Researcher: The target is an Rrf2 family transcriptional regulator from Verrucomicrobiota: MRISQKLDYASRAMVHLARKHDGQSVVRADDIAESEAIPSSFLAQILHELKRTGLVTSRRGKTGGWKLASAPAETTLLSVVEALEPESLGQHFDTSGDSGAAVSKTWEEVRQISREILEKHTLESMATSAEPMFYI

The starting nanobody, numbered sequentially like the target, is: EVQLVESGGGLVQTGDSLRLSCAASGSSGGFNGYAWFRQAPGKQRELVARVFGNGGTYYADFAKVRFTISRDTAKQTVYLQMSSLRPEDTAVYYCAVTGDDGRYWGQGTQVTVSS

Modeller: All structures and binding effects here are computed estimates, and none has been tested by experiment.

Researcher: What does Gly33→Gln do in the binder's CDR1?

Modeller: It is predicted to diminish binding, so the starting sequence remains the working design. Gly33 only grazes target Thr53, and with glutamine the nanobody has no reliable placement. There may be too little room for a side chain here.

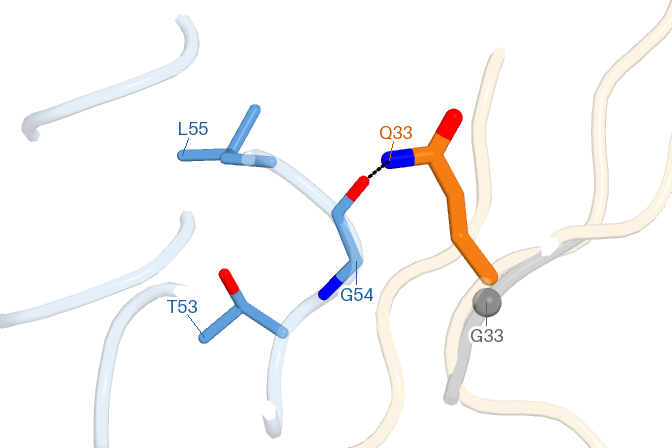
Gly33→Gln beside target Thr53, Gly54 and Leu55, with the old residue in gray, the new in orange and the target in blue. Only one of the repeated predictions is pictured each time, with dashes for its possible hydrogen bonds; the text follows the consensus of the predictions, so the two can differ.

Researcher: And Gly102→Ala, in CDR3?

Modeller: That design is predicted to bind more tightly and becomes the working design. Both residues merely brush target Thr57, so the contacts don't explain the gain. Alanine allows fewer backbone conformations and might steady the loop.

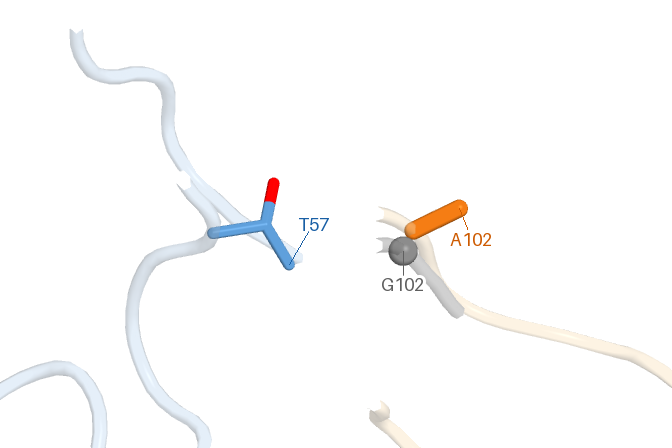
Gly102→Ala next to target Thr57.

Researcher: What about Asp101→Thr next door?

Modeller: The predicted effect is strongly negative, and Asp101 stays. The aspartate lightly touches target Thr57, Ser58 and Lys67, whereas threonine yields no trustworthy complex. Losing a negative charge near that lysine may be the cause.

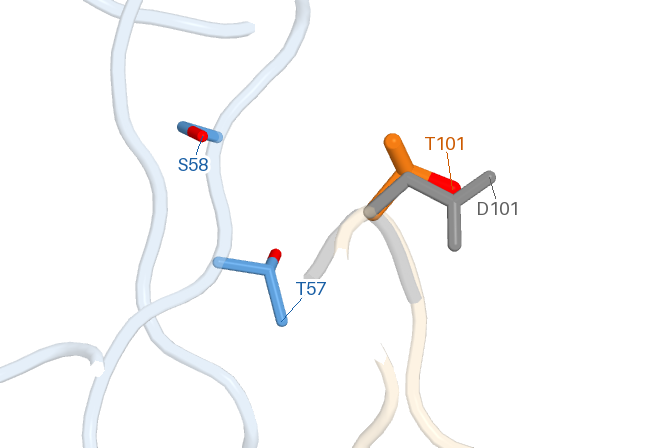
Asp101→Thr laid onto the earlier design's pose, with target Thr57 and Ser58.

Researcher: How does Asp101→Glu fare?

Modeller: It is predicted to boost binding and is carried forward. Glutamate keeps the same light contacts and also reaches the edge of target Arg60. Its extra methylene may bring the negative charge closer to the target's Arg60 and Lys67, though no salt bridge appears.

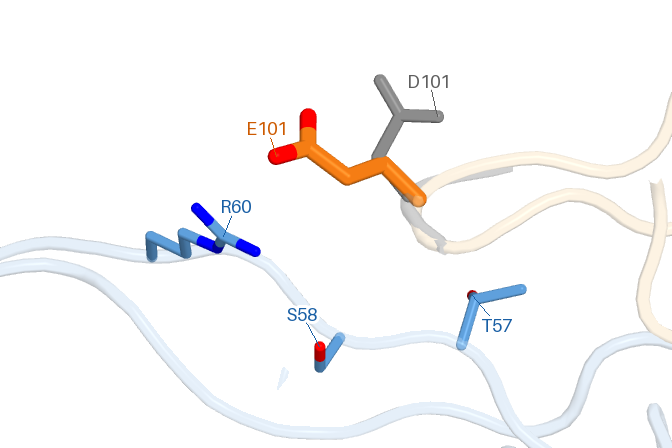
Asp101→Glu with target Thr57, Ser58 and Arg60.

Researcher: In CDR2, what happens with Asn54→Asp?

Modeller: This is a much poorer predicted binder, so it is dropped. Asn54 hydrogen-bonds to the backbone of target Ala83, but the aspartate design cannot be placed with confidence. Although similar in shape, aspartate brings a negative charge, which may be unwelcome near target Glu82.

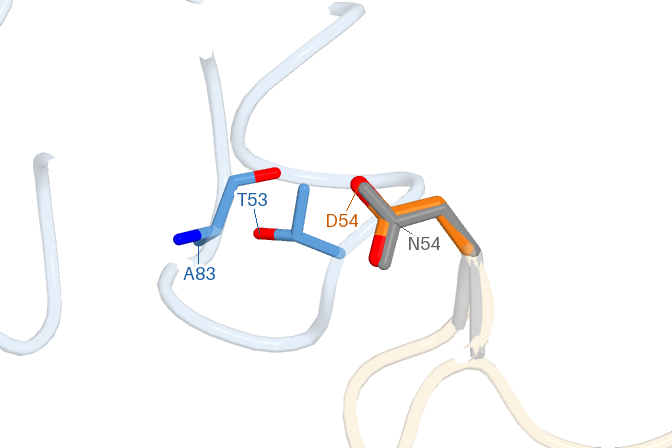
Asn54→Asp superimposed on the earlier pose, with target Thr53 and Ala83.

Researcher: What does Phe52→Tyr do in that loop?

Modeller: It is predicted to weaken binding, and Phe52 is kept. Both rings rest against target Thr53, Leu55, Glu82 and Ala83. Tyrosine adds a hydrogen bond to the backbone of target Ser79, and binder Glu101 gains a backbone hydrogen bond to target Thr57. The new bonds may not repay the cost of taking a hydroxyl out of water and fitting it into this site.

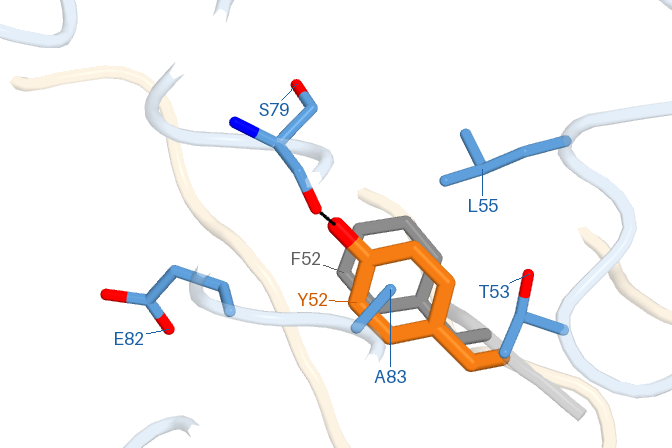
Phe52→Tyr among target Thr53, Leu55, Ser79, Glu82 and Ala83.

Researcher: What about the reversal Ala102→Gly?

Modeller: That design is predicted to bind far more weakly, so alanine stays. Ala102 hardly meets target Thr57, yet without its methyl group the binding arrangement becomes uncertain. This suggests a role in shaping CDR3, perhaps a greater one now that its neighbour is Glu101.

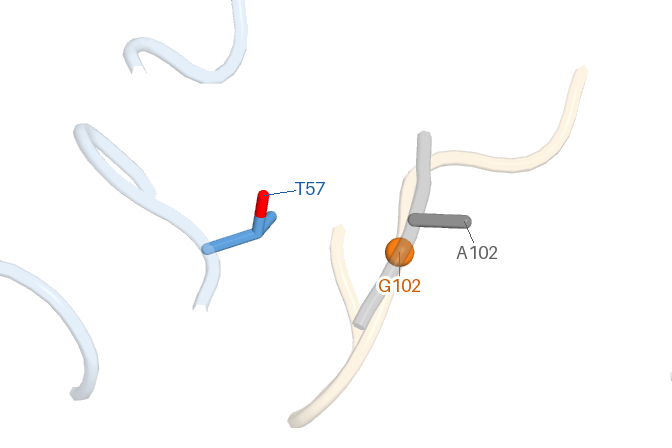
Ala102→Gly beside target Thr57.

Researcher: And Tyr59→Asn, in CDR2?

Modeller: Predicted binding is about the same, and the working design keeps tyrosine. Tyr59 only skims target Glu119, and asparagine makes no lasting target contact, so there seems little to lose here.

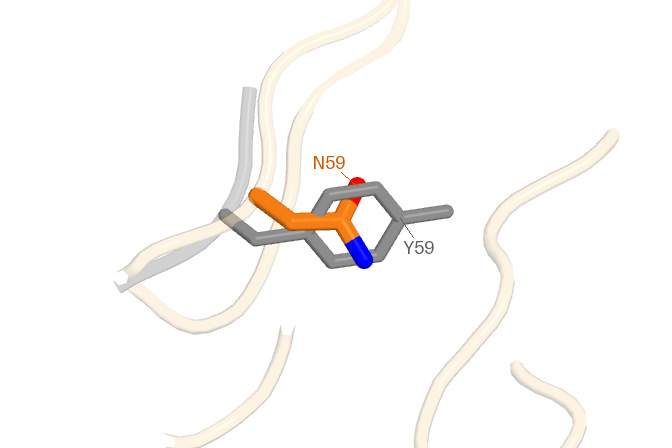
Tyr59→Asn, with no target residue close enough to be drawn.

Researcher: What comes of Thr98→Val in CDR3?

Modeller: The predicted effect is positive, and valine joins the working design. Threonine lies against target Gly54, while valine contacts both Gly54 and Ala69. Swapping a hydroxyl for a methyl plausibly suits this small nonpolar patch.

Elsewhere, binder Glu101 gains a backbone hydrogen bond to target Thr57, and binder Arg103 bonds to the backbone of target Ala69 and settles against Ser70. Binder Asn32 loses its hydrogen bond to the backbone of target Lys51.

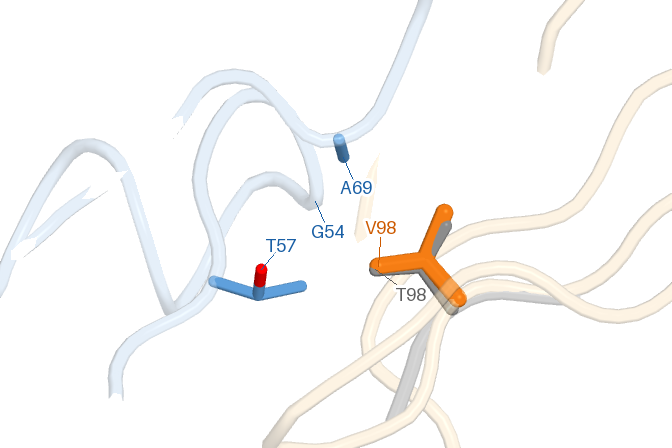
Thr98→Val with target Gly54, Thr57 and Ala69.

Researcher: How about Asp100→Leu?

Modeller: It is predicted to diminish binding sharply and is discarded. Asp100 makes a backbone-to-backbone hydrogen bond with target Ser58, and the leucine design has no dependable fit. Leucine could in principle form that bond too, so the loss probably comes from the side chain, which trades a negative charge near target Lys51 for nonpolar bulk.

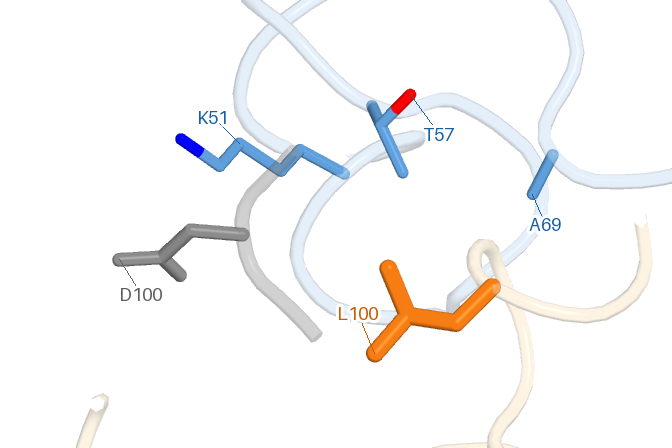
Asp100→Leu laid onto the earlier pose, with target Lys51, Thr57 and Ala69.

Researcher: And Glu101→Arg?

Modeller: It gives a far poorer predicted binder, so Glu101 remains. Glutamate has its backbone hydrogen bond to target Thr57, while arginine leaves the complex unresolved. Repulsion from target Arg60 and Lys67 is plausible. Both acidic residues do much better here than threonine or arginine, which points to charge.

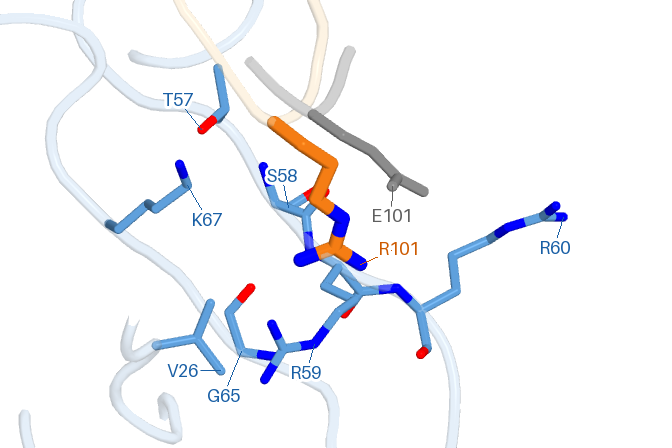
Glu101→Arg overlaid on the earlier pose, with target residues including Thr57, Arg59, Arg60 and Lys67.

Researcher: What does Gly99→Ile do in the same loop?

Modeller: The predicted effect is again strongly negative, and glycine is retained. Gly99 makes only glancing contact with target Thr57, and no convincing placement emerges with isoleucine. A bulky, branched residue may prevent a turn that glycine allows.

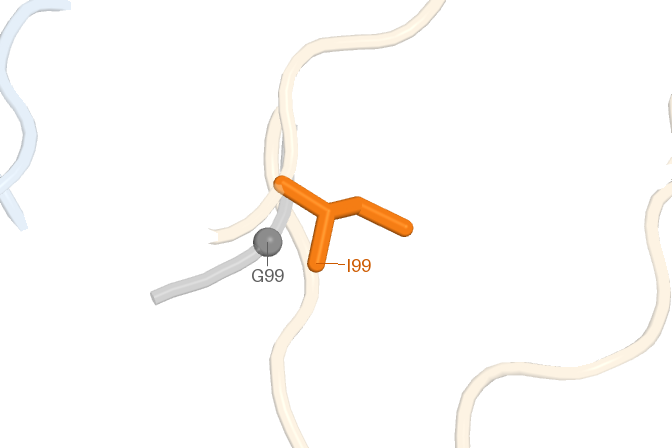
Gly99→Ile, with no target residue near enough to show.

Researcher: Back in CDR2, how does Asn54→Gln compare?

Modeller: Predicted binding is essentially unchanged, and Asn54 stays. Glutamine gives up the hydrogen bond to the backbone of target Ala83 and only brushes Arg52, Thr53 and Ala83. Binder Arg50 gains a hydrogen bond to target Thr75, which may compensate. Since either neutral amide serves, aspartate's problem looks more like its charge than a lost bond.

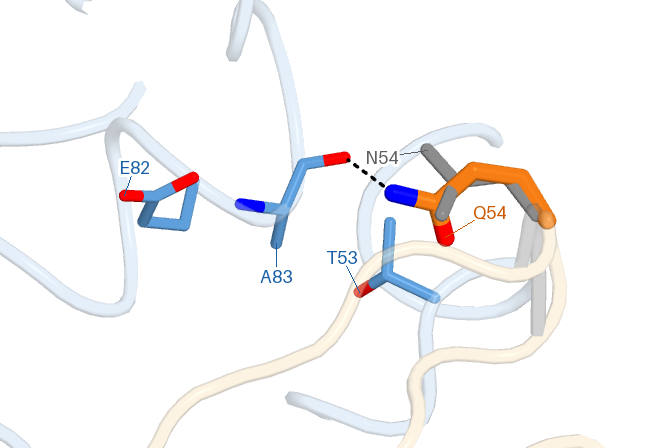
Asn54→Gln near target Thr53, Glu82 and Ala83.

Researcher: What about Tyr58→Pro, also in CDR2?

Modeller: That design is predicted to bind more weakly and is set aside. Tyr58 hydrogen-bonds to target Thr76 and lies against Leu78 and Ser79, whereas proline scarcely reaches target Glu82. Binder Phe37 also loses its contact with target Glu74. Binder Lys64 loses its salt bridge to target Glu119 and ends up near the like-charged target Arg115. Proline is probably too short to replace the aromatic ring and may distort the backbone.

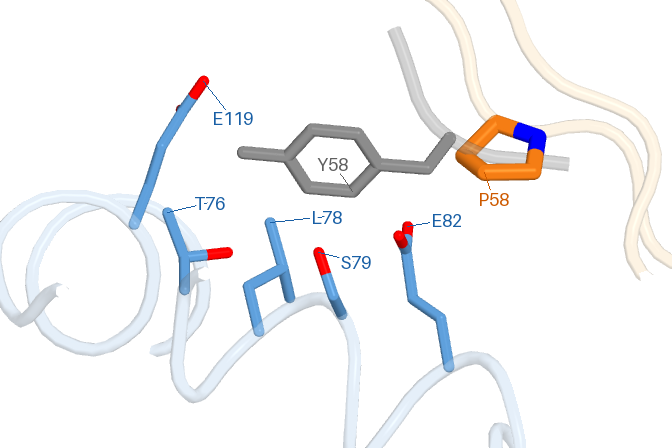
Tyr58→Pro with target Thr76, Leu78, Ser79, Glu82 and Glu119.

Researcher: How does Phe52→Trp turn out?

Modeller: It is a poorer predicted binder, so phenylalanine stays. Both side chains contact target Thr53, Leu55, Ser79, Glu82 and Ala83. With tryptophan, binder Tyr58 loses its hydrogen bond to target Thr76 and its packing against Ser79, and meets Glu119 instead. Binder Asn32 regains its bond to the backbone of target Lys51. The larger ring seems to disturb the surrounding interface without reaching any new target residue.

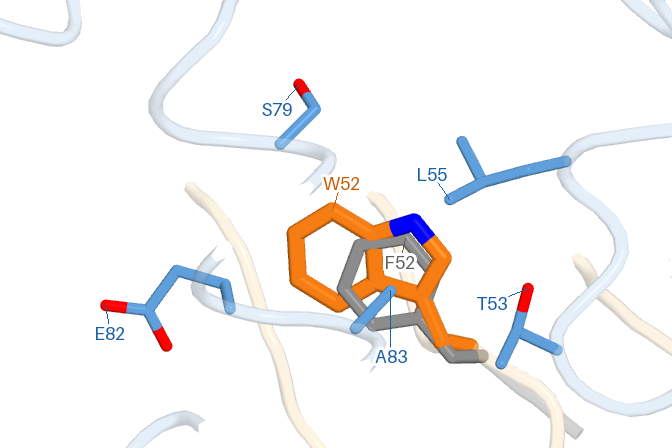
Phe52→Trp among target Thr53, Leu55, Ser79, Glu82 and Ala83.

Researcher: And Arg50→Gln, earlier in CDR2?

Modeller: It makes little difference to predicted binding, and Arg50 is kept. Arginine lightly touches target Gly54, Leu55, Ser70, Glu74, Thr75 and Ser79, while glutamine grazes only Leu55. The salt bridge from binder Lys64 to target Glu119 also disappears, suggesting that it contributes little.

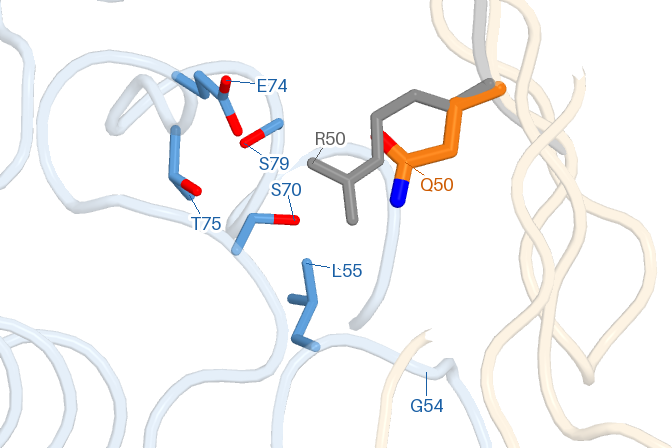
Arg50→Gln with target Gly54, Leu55, Ser70, Glu74, Thr75 and Ser79.

Researcher: What happens with Tyr58→His?

Modeller: It is predicted to boost binding and enters the working design. Histidine loses tyrosine's hydrogen bond to target Thr76 but still rests on Leu78 and Ser79. It also packs against target Glu82 and hydrogen-bonds to both Glu82 and Glu119. A compact polar ring seems to suit this acidic patch while preserving the packing that proline lacks. Meanwhile, binder Arg50 gains a hydrogen bond to target Thr75, and binder Lys64 loses its salt bridge to target Glu119.

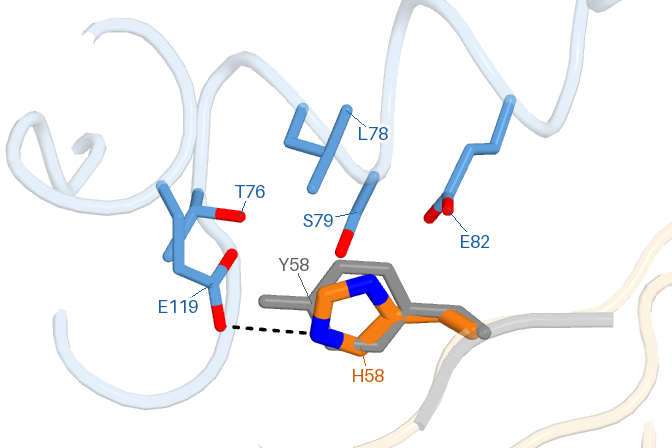
Tyr58→His with target Thr76, Leu78, Ser79, Glu82 and Glu119.

Researcher: And Phe52→Leu?

Modeller: The predicted effect is negative, so Phe52 remains. Leucine keeps contact with target Leu55, Glu82 and Ala83 but loses Thr53 and Ser79, and binder His58 loses its bond to target Glu119. The gains elsewhere are apparently not enough: binder Asn32 and Arg50 bond to the backbones of target Lys51 and Glu74, respectively, and binder Asn54 meets target Thr53. Taken with tyrosine and tryptophan, this suggests a site closely matched to a plain phenyl ring.

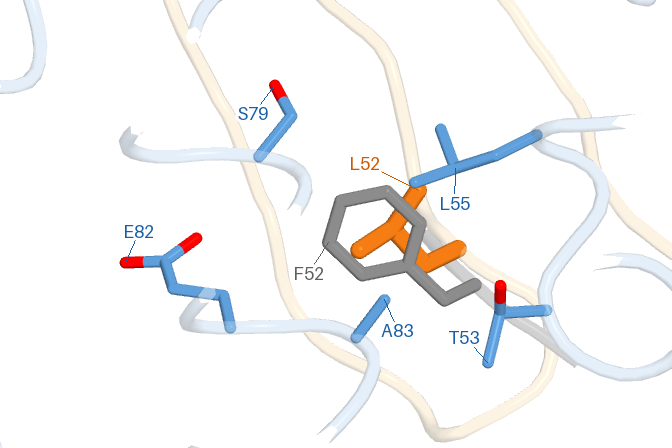
Phe52→Leu among target Thr53, Leu55, Ser79, Glu82 and Ala83.

Researcher: Which design is best overall?

Modeller: The one carrying Tyr58→His/Thr98→Val/Asp101→Glu/Gly102→Ala. It is predicted to bind far more tightly than the starting nanobody, and its interface is modelled with confidence.

Its sequence is: EVQLVESGGGLVQTGDSLRLSCAASGSSGGFNGYAWFRQAPGKQRELVARVFGNGGTHYADFAKVRFTISRDTAKQTVYLQMSSLRPEDTAVYYCAVVGDEARYWGQGTQVTVSS

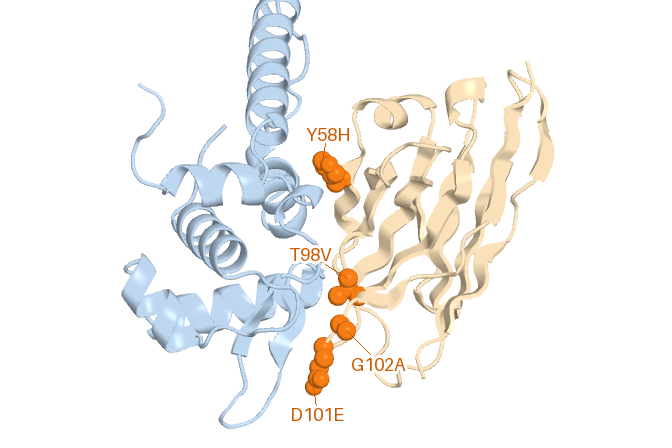
The whole final complex, with the target in pale blue, the binder in pale orange and the side chains that differ from the start as orange spheres.

Researcher: So what does this target want from a binder?

Modeller: In CDR2, the predictions favor phenylalanine at 52, against target Thr53, Leu55, Ser79, Glu82 and Ala83, with binder Gly53 bonding backbone to backbone with target Thr53. They favor a neutral amide at 54, and histidine at 58, where it can both pack and bond to the target's Glu82 and Glu119.

In CDR3, they favor a small nonpolar valine at 98, against target Gly54 and Ala69, and acidic residues at 100 and 101. In the final model, Asp100 forms a salt bridge with target Lys51, and backbone hydrogen bonds tie Asp100 and Glu101 to the target strand at Ser58 and Thr57. Glycine at 99 and alanine at 102 are preferred despite minimal contact, probably for loop shape. Binder Arg103 adds a salt bridge to target Glu74, though no substitution probes it.

Positions 50 and 59 each tolerate a neutral amide. The predictions argue against bulk at 33 or 99, a larger, smaller or more polar side chain at 52, a negative charge at 54, proline at 58, loss of the acid at 100 or 101, and glycine at 102.